Researcher: The target is an HPr family phosphocarrier protein from a Clostridiaceae bacterium: MQRCQILLSSIERVKNFVRLVNQYPGQISIVSGPYVVDAKSIMGIFSLNLNEPVTVEMRDDVPAELMERLAPFSICQNNPDQQA

The starting binder is a nanobody: QVQLVESGGGSVQAGGSLRLSCAASGYINDNYLFAWFRQAPGKGDERVAVIGWGNSLTNYADSVKGRFTISQDNAKNTVYLQMNSLKPEDTALYYCASIYFEGNEIEETNWGQGTQVTVSS

Here is the predicted structure of the unmutated complex.
């Protein structure tokens, strides 16, 4: 299981994210608090609170290339107070 | 092409209420979502609430949950945002967006011009 925190706070980011994940085989999920939705379902994603970072979970059969291509959506940490 | 016109903004004291309207012109079907966004001075856009057209899908920003309610009147092609227990930090330009899906693709996004909400302490 590979995990990445992303921010999908704009309609354009959601659009680009869904297009990206639909290029890959395997089960990809978004986790937000108690909620888990299919990352390939744009309607499911819009049911989440997208103003906050969410976690993408990729099963082991998902190509590792996707993790690198998620960088534009990713929360990168250079903040000395937090490493998340 | 859907066109959106917001109304109902204004000035109100903290603790007060306002109801915003987003009137849509054009053909609307159940492949549409509507959303309210707000932009406060010097800040990025915040998605306030989302509603699926003709269904019960709703979602709210944590900052407004319990205070704001999104709703729709399908006969009037209108989406509403009821804002209760208003706080000065709710001061922003509020605008609506419509999102048209074809399958699992966003095919069209439309934006209104916005309506100003100002909350005094």
């Amino acid at each position: 299981m590979q995990r990445c925190q992303i921010l999908l706070s704009s309609i354009e980011r959601v659009k680009n994210f869904v297009r990206l994940v639909n290029q890959y085989p395997g089960q990809i999920s978004i986790v937000s608090g108690p909620y888990v939705v299919d990352a390939k379902s744009i309607m499911g994603i819009f049911s989440l609170n997208l103003n906050e970072p969410v976690t993408v979970e990729m099963r082991d059969d998902v190509p590792a290339e996707l993790m690198e291509r998620l960088a534009p959506f990713s929360i990168c940490q250079n903040n000395p107070d937090q490493q998340a | 092409q859907v066109q959106l016109v917001e109304s109902g903004g204004g000035s109100v004291q903290a603790g007060g209420s306002l109801r915003l309207s987003c009137a849509a012109s054009g053909y609307i079907n159940d492949n549409y979502l509507f959303a309210w966004f707000r932009q406060a001075p010097g800040k990025g856009d915040e998605r306030v609430a989302v509603i699926g057209w003709g269904n019960s899908l709703t979602n709210y920003a944590d900052s407004v949950k319990g205070r704001f309610t999104i709703s729709q009147d399908n006969a009037k092609n209108t989406v509403y945002l009821q804002m209760n227990s208003l706080k000065p930090e709710d001061t922003a330009l509020y605008y609506c967006a419509s999102i048209y899906f074809e399958g699992n693709e966003i095919e069209e996004t439309n934006w209104g011009q916005g309506t100003q909400v100002t909350v005094s302490s």

How does it sit?

Modeller: All structures and binding effects here come from computation rather than measurement. Numbering runs sequentially along each chain, not by an antibody scheme.

The binder's L33 in CDR1 and I99, F101 and I106 in CDR3 cover a nonpolar patch formed by the target's I11, I42, M43 and F46. Binder F37, T109 and W111 also meet I11. Polar contacts come from R47 and D62 in the binder's framework, N59 in CDR2, and N104 and E105 in CDR3.

Researcher: What does the binder mutation N104L do?

Modeller: N104 hydrogen-bonds to the backbone of target K40 and I42. With leucine, predicted affinity is lower, and the binder cannot be placed reliably. The likely cause is that leucine's side chain cannot form those bonds.

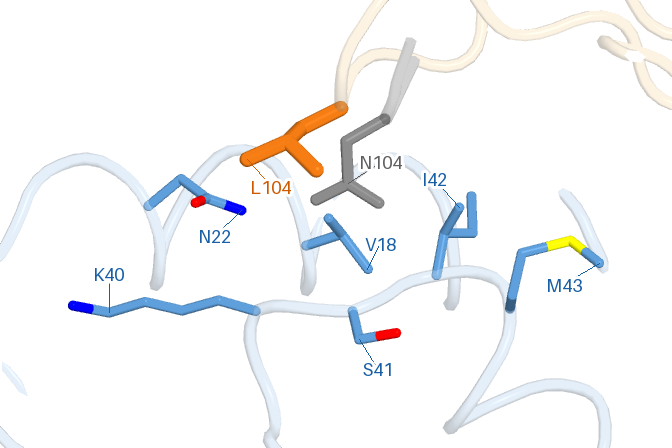
N104L near target K40, S41 and I42, with the old side chain gray, the new one orange and target residues blue. The close-ups each come from a single predicted structure, whose polar contacts are dashed; the description keeps to bonds found in a majority of the models.

Researcher: And N29S/L33F/N59S?

Modeller: N29 in CDR1 has no steady contact, and L33 rests against target M43 and F46. N59 touches target S47 and L48 and hydrogen-bonds to the backbone of S47 and N49. This design ranks higher and becomes the best design so far.

F33 adds target I42 to its contacts, S59 bonds to the F46 backbone while touching S47, and binder N104 settles against target K40 and S41. The aromatic ring may cover the patch more fully, but no single mutation can take the credit.

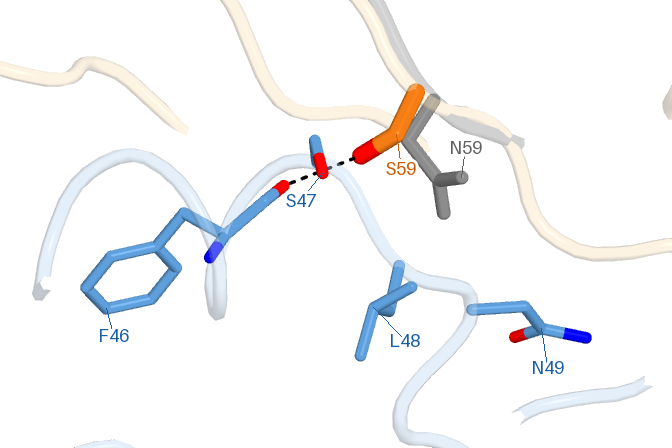
N59S beside target F46, S47, L48 and N49.

Researcher: What happens when G52L is added?

Modeller: G52 in CDR2 makes no lasting contact with the target. The mutation is predicted to be advantageous and is kept. Leucine only grazes target M43, so it may extend the nonpolar surface, though so light a contact is a thin explanation.

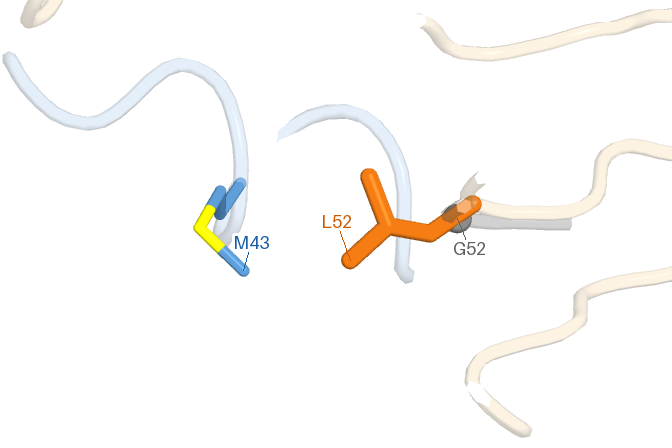
G52L with target M43.

Researcher: How about D30G/E105L?

Modeller: D30 in CDR1 has no regular partner, while E105 forms a salt bridge with target R19. Predicted affinity is higher, making this the best design so far. G30 also lacks a partner, and L105 lies against R19. Perhaps covering arginine's hydrocarbon stem is worth more than a salt bridge that competes with water, but G30 could also matter through loop shape.

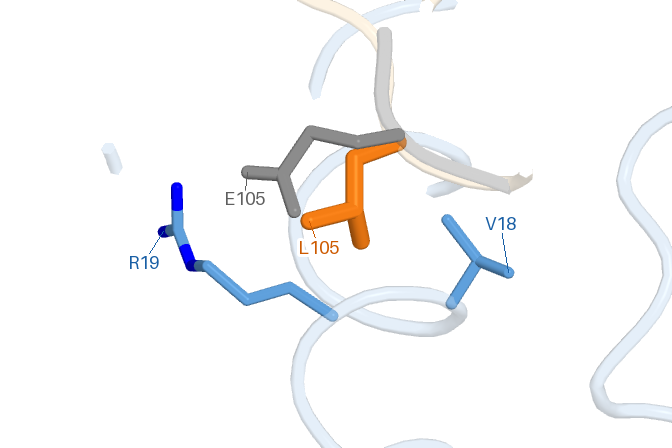
E105L next to target V18 and R19.

Researcher: With those carried forward, what does N104W do?

Modeller: N104 has its backbone bonds to target K40 and I42, plus contact with K40 and S41. The design is predicted to bind much worse. Tryptophan lies against target V18, R19 and N22 instead, and binder L105 loses R19. Together with the leucine result, this suggests the site needs a compact hydrogen-bonding side chain.

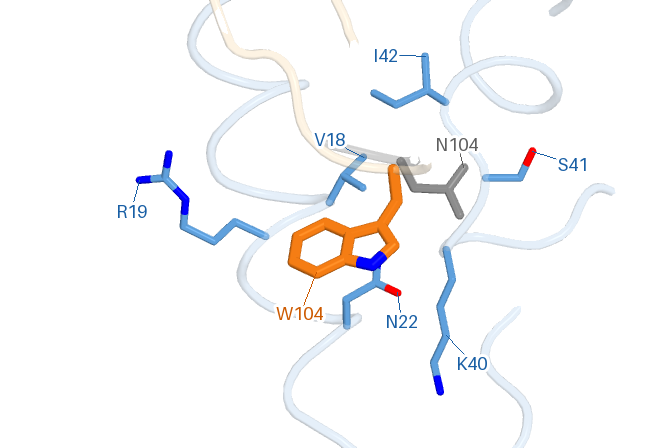
N104W among target V18, R19, N22, K40 and I42.

Researcher: And S59L?

Modeller: S59 bonds to the backbone of target F46 and touches S47. Leucine ranks far lower than the best design so far. It still meets S47, but the backbone bond disappears, as does the bond from binder D62 to target N49. Serine and asparagine both reach the target backbone from here, so a polar group probably matters.

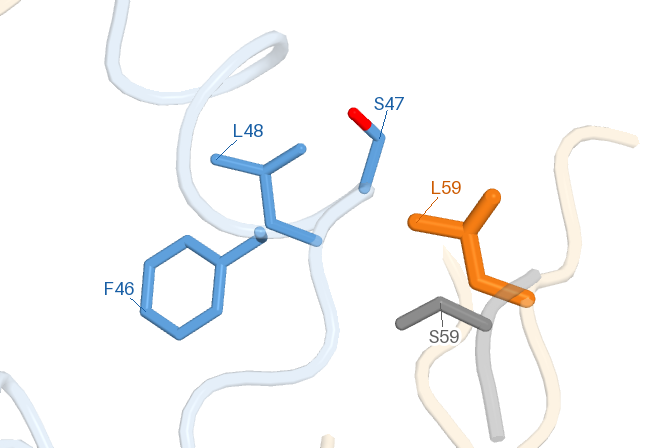
S59L alongside target F46, S47 and L48.

Researcher: What comes of F33G?

Modeller: F33 spans target I42, M43 and F46. Removing its ring is predicted to be very damaging, and no dependable binding arrangement emerges. Glycine presumably leaves a gap over the nonpolar patch and may loosen CDR1.

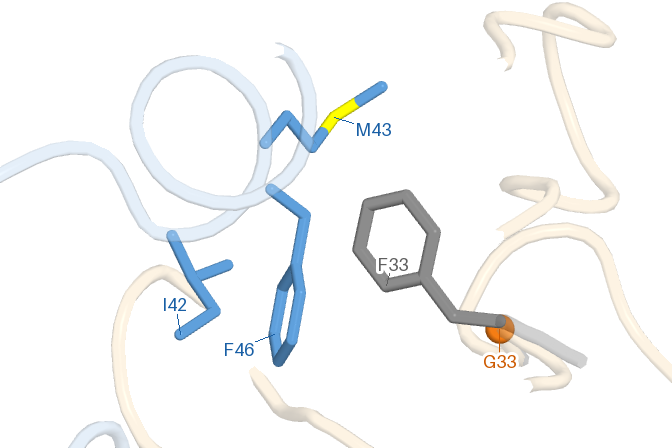
F33G facing target I42, M43 and F46.

Researcher: How does L52V/L57K/L105R fare?

Modeller: In the best design so far, L52 rests on target M43, L57 in CDR2 brushes that same methionine, and L105 lies against target R19. Predicted affinity is far lower, and the new contacts are uncertain. R105 might repel R19, or the other mutations might uncover M43, but their effects cannot be separated.

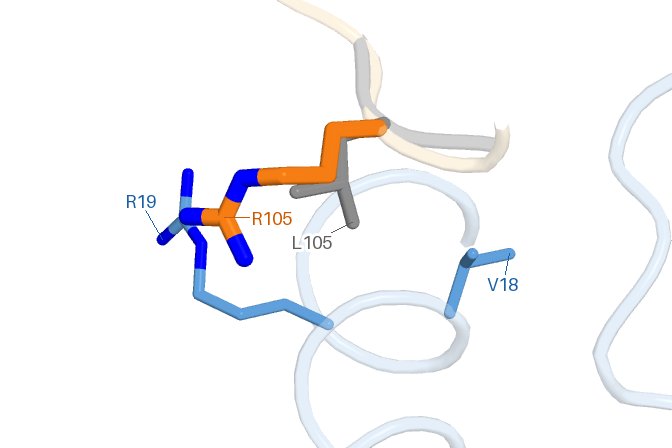
L105R near target V18 and R19.

Researcher: What about G103S?

Modeller: G103 in CDR3 makes only glancing contact with target I42. Serine ranks lower. It has no steady contact itself, and its neighbour N104 stops resting against target K40. Glycine may allow a backbone turn that positions N104.

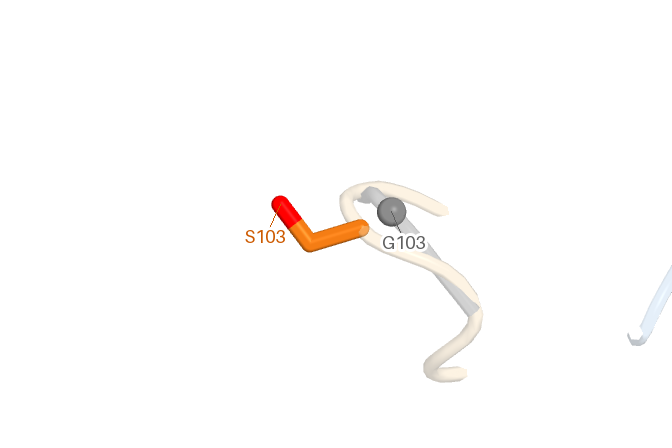
G103S, with no target residue near enough to be drawn.

Researcher: And F33P/N104P?

Modeller: F33 covers target I42, M43 and F46, while N104 bonds to the backbone of target K40 and I42. This design is predicted to bind far worse and has no convincing placement. Proline supplies neither the aromatic surface nor the side-chain amide, and it may distort both loops.

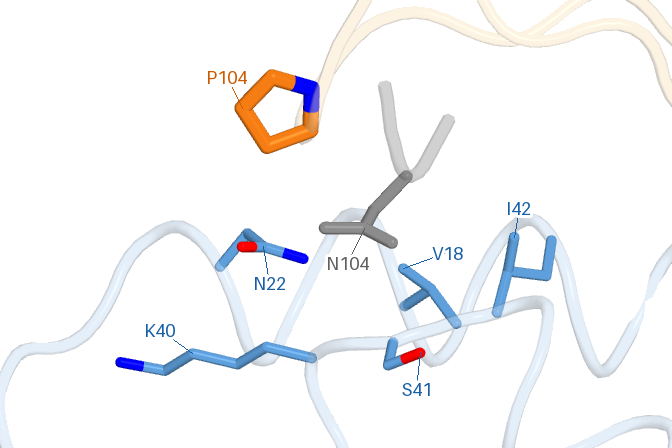
N104P beside target K40, S41 and I42.

Researcher: What does F33H/F101Y do?

Modeller: Both phenylalanines touch target I42 and M43, and F33 also reaches F46. The pair ranks much lower, with the binder's position unresolved. Both rings stay aromatic but gain polar atoms, which may be costly to bury on this patch. Either mutation could be responsible.

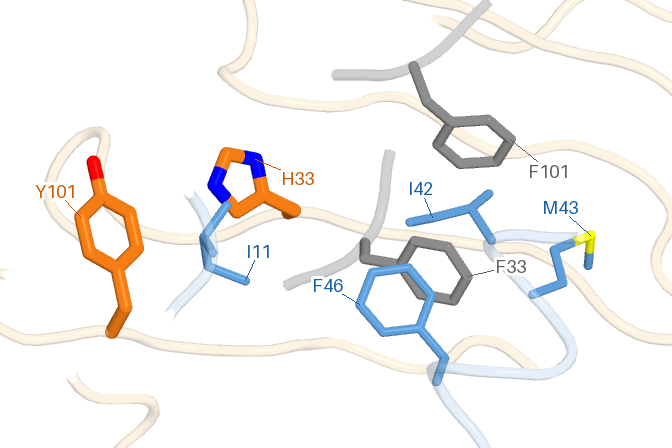
F33H/F101Y with target I11, I42, M43 and F46.

Researcher: How about L52N/I106R?

Modeller: L52 meets target M43, and I106 sits against target K15, I42 and F46. Predicted affinity is much lower, and no trustworthy contacts can be read. Both positions lose nonpolar side chains, and arginine may also bring unwelcome positive charge near K15.

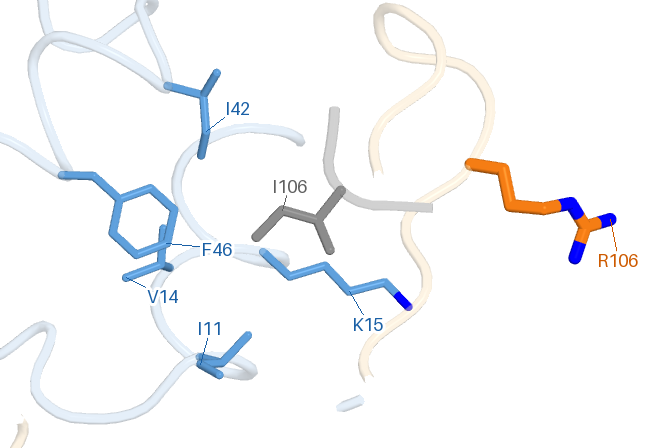
I106R overlaid on the earlier design's pose, near target K15, I42 and F46.

Researcher: And I99V/I106Q?

Modeller: I99 touches target I11 and F46, and I106 touches K15, I42 and F46. Together the mutations are predicted to be highly damaging, leaving the complex poorly defined. Shortening one side chain and making the other polar could loosen the fit around F46, though neither effect is isolated.

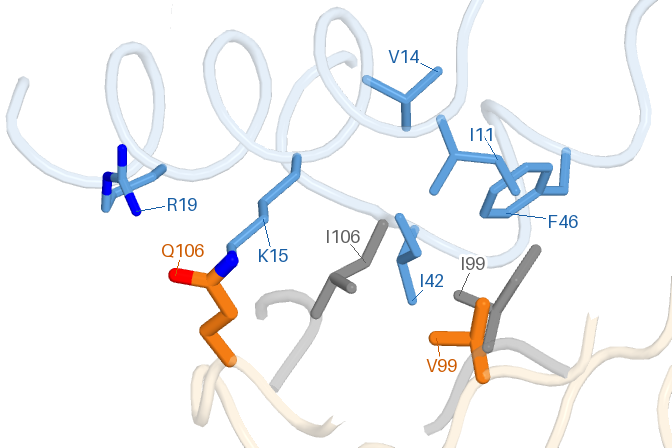
I99V/I106Q overlaid on the earlier design's pose, near target I11, K15, I42 and F46.

Researcher: What happens with F33Y/L52M?

Modeller: F33 and L52 share target M43, with F33 also covering I42 and F46. The design ranks far lower and yields no reliable arrangement, so contacts cannot explain the drop. Tyrosine's hydroxyl may lack room or a partner, or flexible methionine may fit less well than leucine.

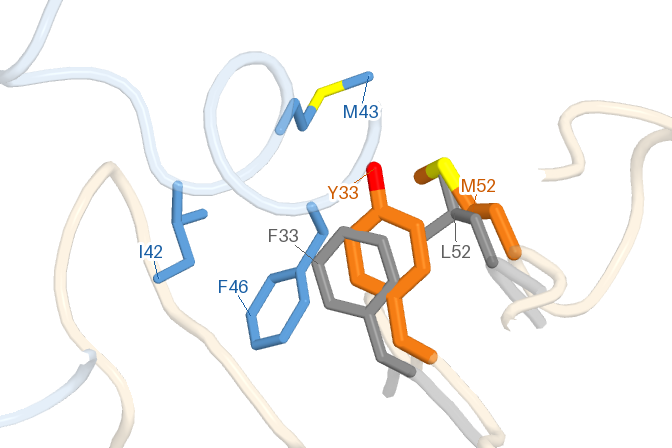
F33Y/L52M beside target I42, M43 and F46.

Researcher: How does S59Y/I106E fare?

Modeller: S59 bonds to the target's F46 backbone and touches S47, while I106 lies against target K15, I42 and F46. The design is predicted to bind much worse, with its placement in doubt. Tyrosine may be too long to reproduce serine's bond, and burying glutamate may cost more than any attraction to K15 repays.

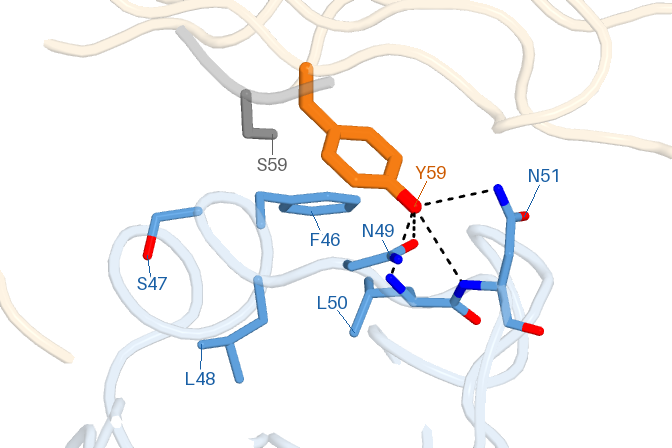
S59Y along the target stretch from F46 to N51.

Researcher: And L52R/G103V?

Modeller: L52 rests on target M43, and G103 skims target I42. Predicted affinity is far lower, and the binder has no clear position. A charge beside methionine, a branched residue in the CDR3 turn, or both could account for it.

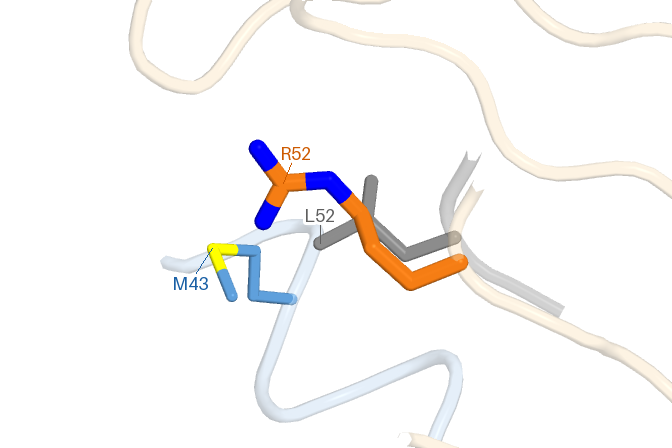
L52R near target M43.

Researcher: Which design is best overall?

Modeller: The one carrying N29S/D30G/L33F/G52L/N59S/E105L ranks far higher than the start, and its interface is predicted with confidence: QVQLVESGGGSVQAGGSLRLSCAASGYISGNYFFAWFRQAPGKGDERVAVILWGNSLTSYADSVKGRFTISQDNAKNTVYLQMNSLKPEDTALYYCASIYFEGNLIEETNWGQGTQVTVSS

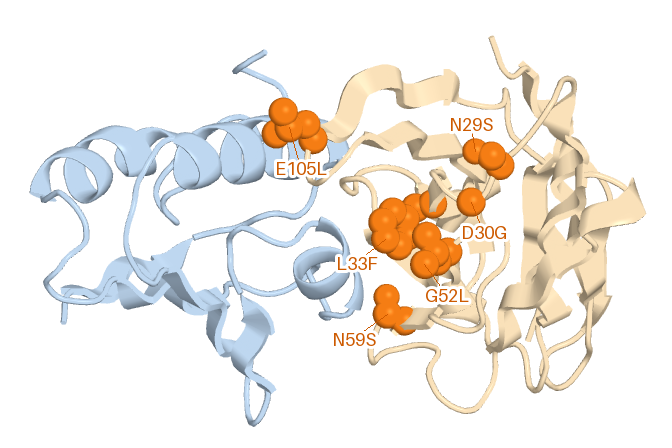
The whole final complex, with the target pale blue, the binder pale orange and side chains that differ from the start as orange spheres.

Researcher: What does this target want from a binder?

Modeller: The predictions favor close nonpolar coverage of target I42, M43 and F46, supplied by binder F33, V50, L52, I99, F101 and I106. Binder F37, I99, T109 and W111 gather around target I11. Beside that core, they favor compact polar side chains that bond to the target backbone, namely binder S59 and N104, with glycine at 103. Binder R47 and D62 add hydrogen bonds to the target loop from L48 to N51. Leucine at binder 105 appears to suit target R19, although its benefit is not separated from that of D30G.

The predictions argue against removing the ring at binder 33, putting large nonpolar groups at 59 or 104, or replacing G103. Polar or charged groups in the core also look best avoided, though that evidence comes only from combined mutations.